Interviewer: The target is thioredoxin from Enterobacteria phage T2, with this sequence: MVAMISPPVNWDSVMVMVERRERASKNVPNCPECGTEQVQLVHWQTSNLRYKCRHCKHRFDREENDKA

The starting design is an 85-residue minibinder: SSRYEVYREKLGDPIEKVARKIVEESGGDEDAVDDKVYDNLDEIVREILDAAGQDEVSDEERSDLKNMILAVAKYILEQRASSSS

Backbone model:
């Protein structure tokens, strides 16, 4: 086996992150400052989902399973 | 049967390569990685498809590839953070 310079990606871990991102992406909120739908989901590895507005650059967060 | 397993089988190597390039070009900065992917998705997807010899993808497949690229890049960032001095 030829060893790569950097370690290989653990695809099992990546697939878990992909599934979390897909679920979190269903309900991306509008920017609370300017109202645009153009919002980046920038952190989804925990239940604290973090976002960045593509229009006004405002950053905000939401808890994924915090409350009803 | 998962469509992401198909993407991993067909495109895993070029996806990993592109994600590593994006992390390196971003200096390991998580915000810069996100911005590069969101701003340049068309070019990034074209690079992956070219490496795999594929022509084009649907809007849904393009969105799926975005999810995969970002997941791989975040994984790489976490590995770099674990090993940094």
């Amino acid at each position: 086996m030829v060893a790569m310079i950097s370690p290989p990606v653990n695809w099992d871990s990546v697939m878990v992150m992909v599934e979390r991102r897909e679920r979190a992406s269903k309900n991306v909120p509008n920017c609370p400052e300017c109202g645009t739908e153009q919002v980046q989901l920038v952190h989804w590895q925990t239940s604290n989902l973090r976002y960045k507005c593509r229009h006004c650059k405002h950053r905000f967060d939401r808890e994924e399973n915090d409350k009803a | 049967s998962s469509r992401y397993e198909v993407y991993r089988e067909k495109l895993g190597d070029p996806i990993e390569k592109v994600a590593r390039k994006i992390v390196e070009e971003s200096g390991g900065d998580e915000d810069a990685v996100d911005d590069k992917v969101y701003d340049n998705l068309d070019e990034i997807v074209r690079e992956i498809l070219d490496a795999a010899g594929q022509d084009e993808v649907s809007d849904e497949e393009r969105s799926d590839l975005k999810n995969m690229i970002l997941a791989v890049a975040k994984y790489i960032l976490e590995q770099r953070a674990s090993s940094s001095s």

How does it sit?

Designer: Every structure and binding effect here is computed, and none is measured. The binder's first and third helices cover a target helix bearing W11, V14, M15, M17 and V18, with R21 and E22 further along. Its second helix faces the target's strands, where binder D31, D35 and D39 pair with target R59, K52 and R54.

Interviewer: What does the mutant Y4W/Y38E/N67L/L70F do?

Designer: Predicted binding is weaker. Binder W4 keeps the tyrosine's neighbours but loses its hydrogen bond to target E22. Positions 38 and 67 stop hydrogen bonding to target R21, and F70 loses target W44. The lost polar contacts may matter, though no single mutation can be blamed.

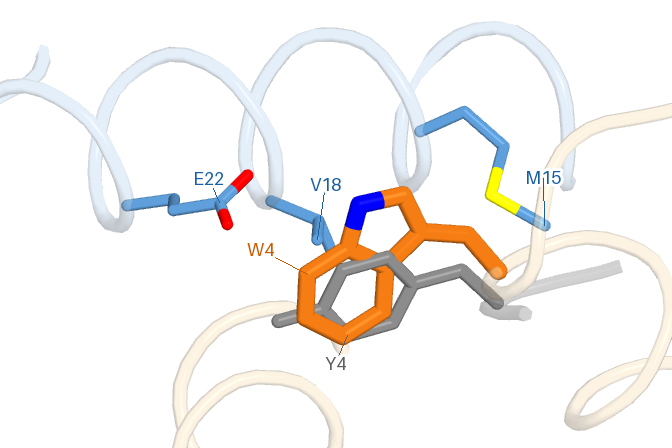
Y4W beside target M15, V18 and E22, with the old side chain gray, the new one orange and target residues blue. These views use one predicted model apiece and draw its polar contacts as dashes; the description keeps to bonds found in a majority of the models.

Interviewer: And Y75W, in the third helix?

Designer: It is predicted to be neutral. Tryptophan still covers target V9, N10 and V14, and adds P8, but gives up S13 and a hydrogen bond to the N10 backbone. Gains and losses may cancel.

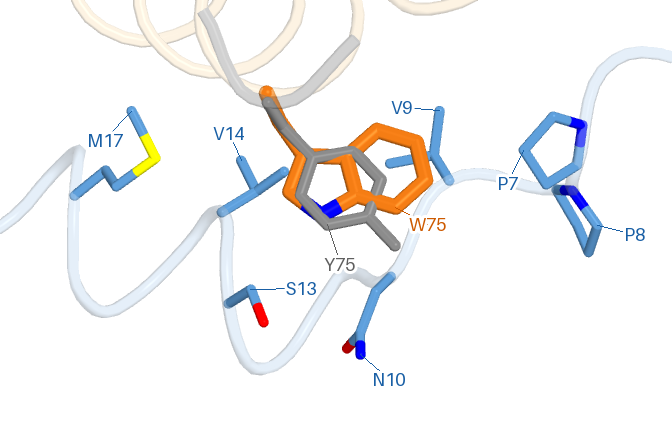
Y75W with target residues P7 through N10, S13 and V14.

Interviewer: What about R3Q, in the first helix?

Designer: Predicted binding is about the same. The salt bridge to target E22 disappears and glutamine finds no lasting partner, which suggests that this pairing contributes little.

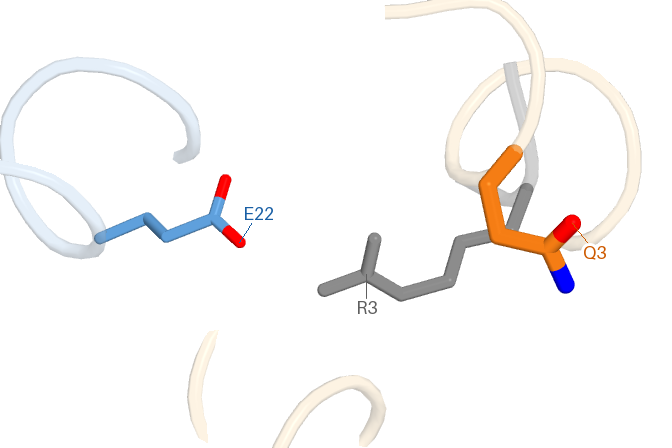
R3Q and target E22.

Interviewer: How does R3K/R8E/E16L/E78N fare?

Designer: The combination is predicted to be neutral. Binder K3 preserves the bridge to target E22, E8 still lies against W11 and M15, and L16 against V9. N78, like the glutamate before it, only grazes the target. Despite the altered charges, the contacts hardly change.

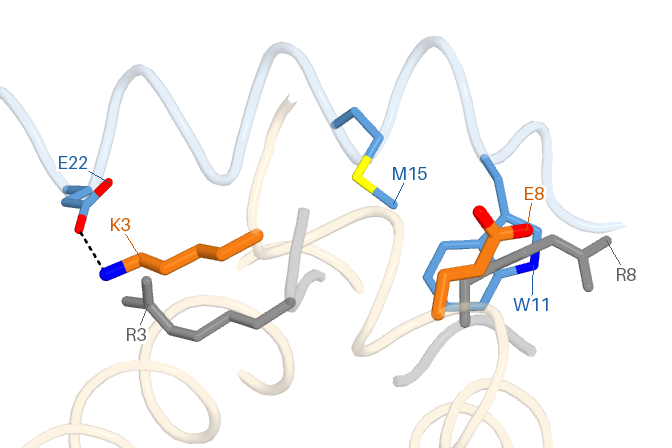
R8E and R3K with target W11, M15 and E22.

Interviewer: What happens with L70Y, in the third helix?

Designer: Predicted binding is stronger, and this mutant becomes the parent. Tyrosine keeps leucine's contacts with target R21 and W44 and adds a hydrogen bond to Q40. A ring tipped with a hydroxyl plausibly suits this partly aromatic, partly polar site. Elsewhere, binder D34, D35 and E78 gain polar contacts with target Q40, R54 and Q45, while binder Y38 loses its hydrogen bonds, so the benefit may involve a wider adjustment.

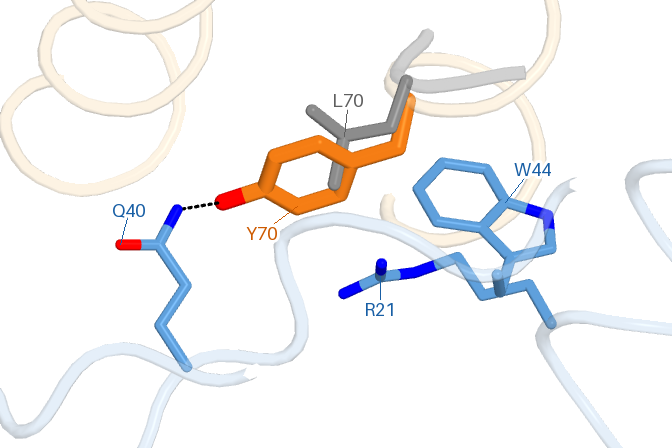
L70Y among target R21, Q40 and W44.

Interviewer: And next door, A71S?

Designer: The prediction is neutral. Serine stays against target M17 and V18 and hydrogen bonds to the V18 backbone. That bond may only repay the cost of placing a hydroxyl among nonpolar groups.

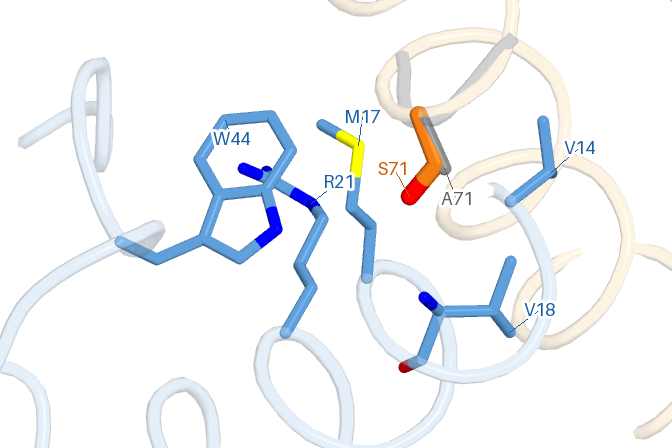
A71S near target V14, M17 and V18.

Interviewer: What does E16P do in the first helix?

Designer: It is predicted to be deleterious. Proline keeps target V9 and also touches W11, but binder Y70 loses its hydrogen bond to Q40. Proline is rigid and has no backbone NH, so it may distort the helix and shift the fit.

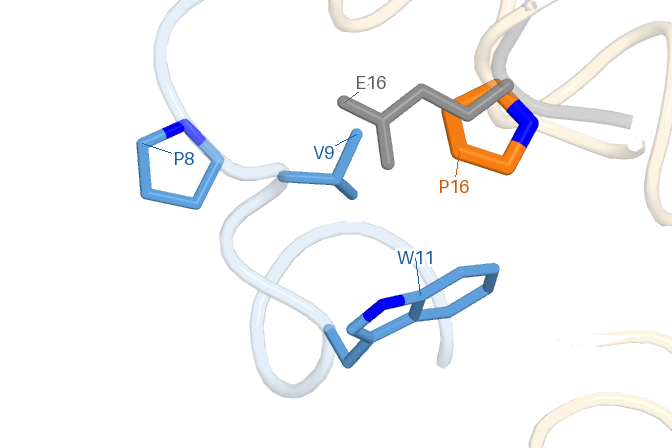
E16P beside target P8, V9 and W11.

Interviewer: How about S1R/D34E/D39V/Q79E?

Designer: This mutant has weaker predicted binding. Binder V39 cannot keep aspartate's salt bridge to target R54. E34 still meets V42, but exchanges a backbone hydrogen bond to Q40 for a side-chain one. R1 has no stable partner, and E79 stays against target P7. The second-helix changes are plausible causes, but neither is isolated.

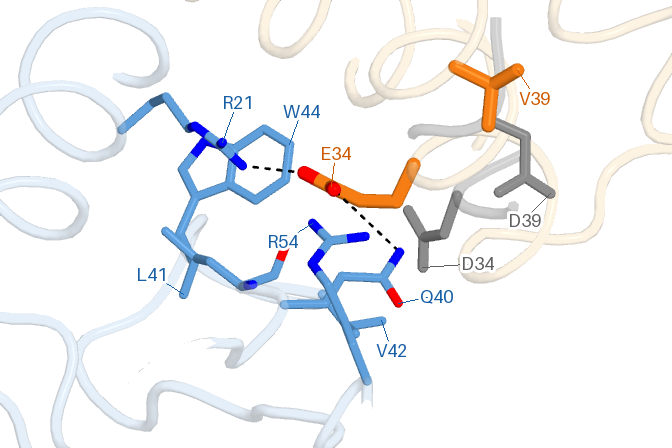
D34E and D39V with target Q40, V42 and R54.

Interviewer: And D35W, in the second helix?

Designer: Predicted binding is weaker. Aspartate bridges to target K52 and R54, whereas tryptophan merely rests against R54. Binder D34 also loses target V42, and Y38 and Y70 lose Q40. The missing charge and added bulk probably unsettle this side of the interface.

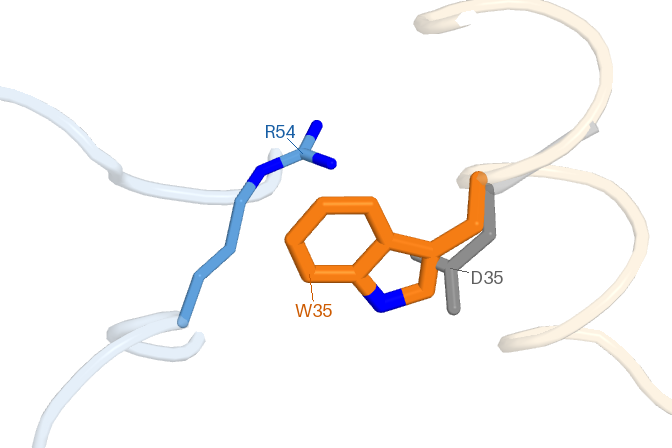
D35W and target R54, with the old binder laid onto the new pose.

Interviewer: What comes of S1Q/E30P/D31E/N67Q?

Designer: Together they are predicted to be deleterious. Binder Q1 gains target E19, E31 adds a bridge to K52, and Q67 adds a hydrogen bond to S25. However, P30 loses a faint contact, binder D34 and K74 lose their links to target V42, and Y70 loses Q40. Proline may disturb the second helix, but the group hides the cause.

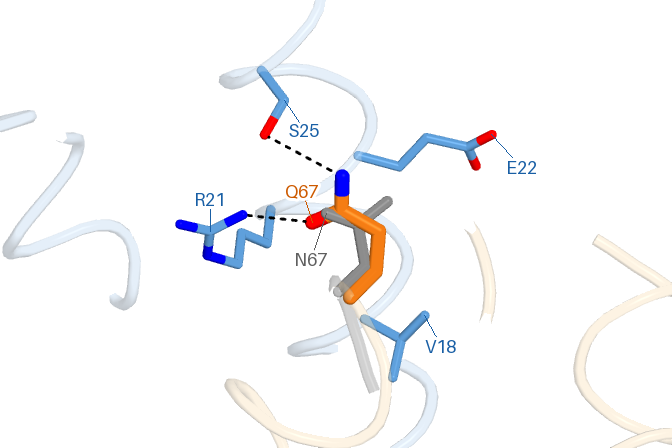
N67Q with target R21, E22 and S25.

Interviewer: What about A71T?

Designer: No real change in binding is predicted. Threonine adds target V14 to alanine's contacts with M17 and V18, so there seems to be room for a small branch. Binder D39 loses its bridge to R54, which either matters little or offsets the gain.

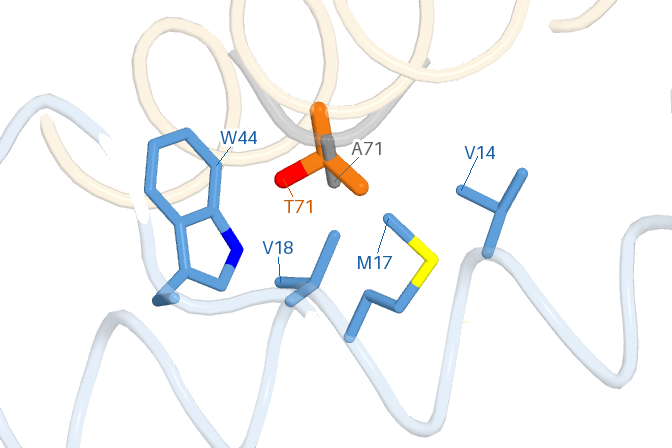
A71T among target V14, M17 and V18.

Interviewer: How does R20Y/D34N/N67H/K74H compare with the parent?

Designer: It is predicted to be beneficial and becomes the new parent, retaining Y70. Binder N34 keeps its contacts and adds a hydrogen bond to the target V42 backbone, a bond that position 74 gives up. H74 stays against W44 and hydrogen bonds to Q45, as binder E78 lets go of it. H67 keeps asparagine's hold on R21 and also reaches E22. Y20 loses arginine's hydrogen bonds to target S6 and P7 and only brushes the surface. The rearranged polar contacts may explain the gain, but credit belongs to the whole set.

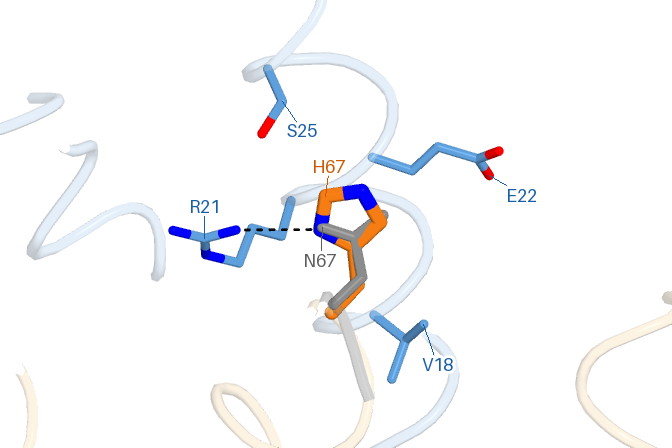
N67H with target V18, R21, E22 and S25.

Interviewer: What does D35Y do on this parent?

Designer: Predicted binding weakens. Both salt bridges, to target K52 and R54, vanish, and tyrosine makes no lasting contact. Binder Y38 loses Q40, and H67 sits less closely against R21. As with tryptophan, an aromatic ring seems a poor substitute for an acid at this basic patch.

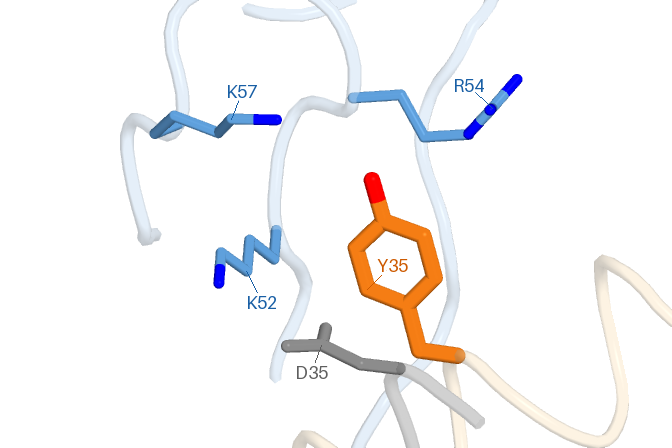
D35Y near target K52, R54 and K57.

Interviewer: And A71S in this background?

Designer: It is again predicted to be neutral. Serine forms the same hydrogen bond to the target V18 backbone, while binder Y20 gains contact with P7 and Y75 with S13. Additional contacts need not improve the prediction.

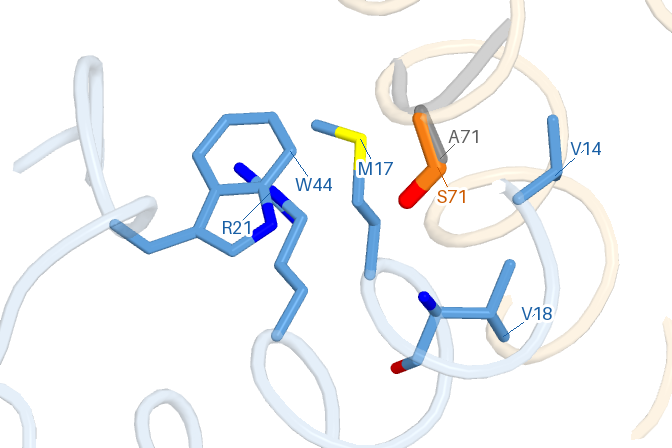
A71S with target V14, M17, V18 and R21.

Interviewer: What about N34T?

Designer: The mutation is predicted to be deleterious. Threonine touches target Q40 and V42 and keeps the backbone bond to Q40, but loses asparagine's hydrogen bond to the V42 backbone. Binder Y70 also loses Q40, and H67 loosens against R21. The shorter, branched side chain probably cannot reach the strand as the amide does.

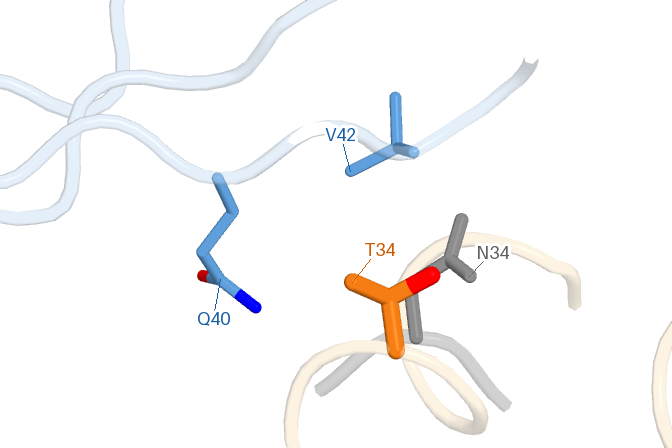
N34T beside target Q40 and V42.

Interviewer: And R3S/E16D/K66A/Y75F?

Designer: Predicted binding comes out weaker. Binder S3 loses the bridge to target E22, and the shorter D16 loses W11, hydrogen bond included. F75 keeps the ring contacts and adds S13, but cannot bond to the N10 backbone. A66 removes a like charge near target R21, without rescuing the mutant. Similar losses at positions 3 and 75 are tolerated singly, so position 16 or the accumulated losses may be responsible.

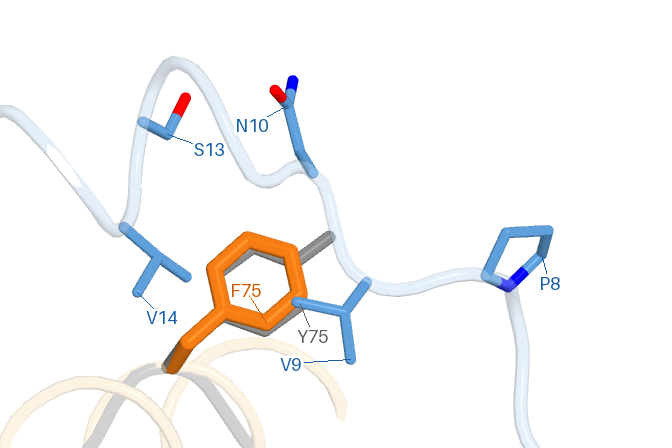
Y75F with target P8, V9, N10, S13 and V14.

Interviewer: Which design is best overall?

Designer: The one carrying R20Y/D34N/N67H/L70Y/K74H, which has a confidently modelled interface and stronger predicted binding than the start. Its sequence is: SSRYEVYREKLGDPIEKVAYKIVEESGGDEDAVNDKVYDNLDEIVREILDAAGQDEVSDEERSDLKHMIYAVAHYILEQRASSSS

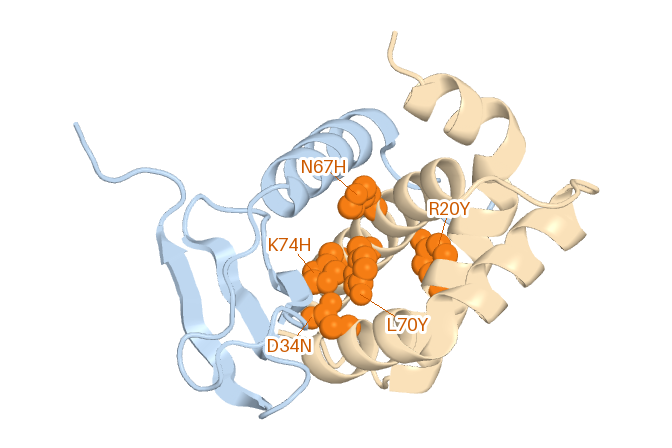
The whole final complex, target pale blue and binder pale orange, with side chains that differ from the start as orange spheres.

Interviewer: So what does this target want from a binder?

Designer: The predictions favor nonpolar cover for the target helix, with well-placed polar contacts along the strands. Binder Y4, M68, A71, V72 and Y75 supply the cover. Position 71 accepts alanine, serine or threonine, and 75 accepts tyrosine or tryptophan.

The clearest preferences are tyrosine at binder 70, spanning target R21, W44 and Q40, and aspartate at 35, facing K52 and R54. Asparagine at 34, bonding to the V42 backbone, is favored over threonine. Histidines at 67 and 74 and tyrosine at 20 are supported only as part of a group, while the salt bridge from position 3 looks dispensable.

The predictions argue against bulky aromatics at 35 and proline at 16. They also suggest caution with changes that break the bond between binder Y70 and target Q40, a loss shared by several mutants with weaker predicted binding.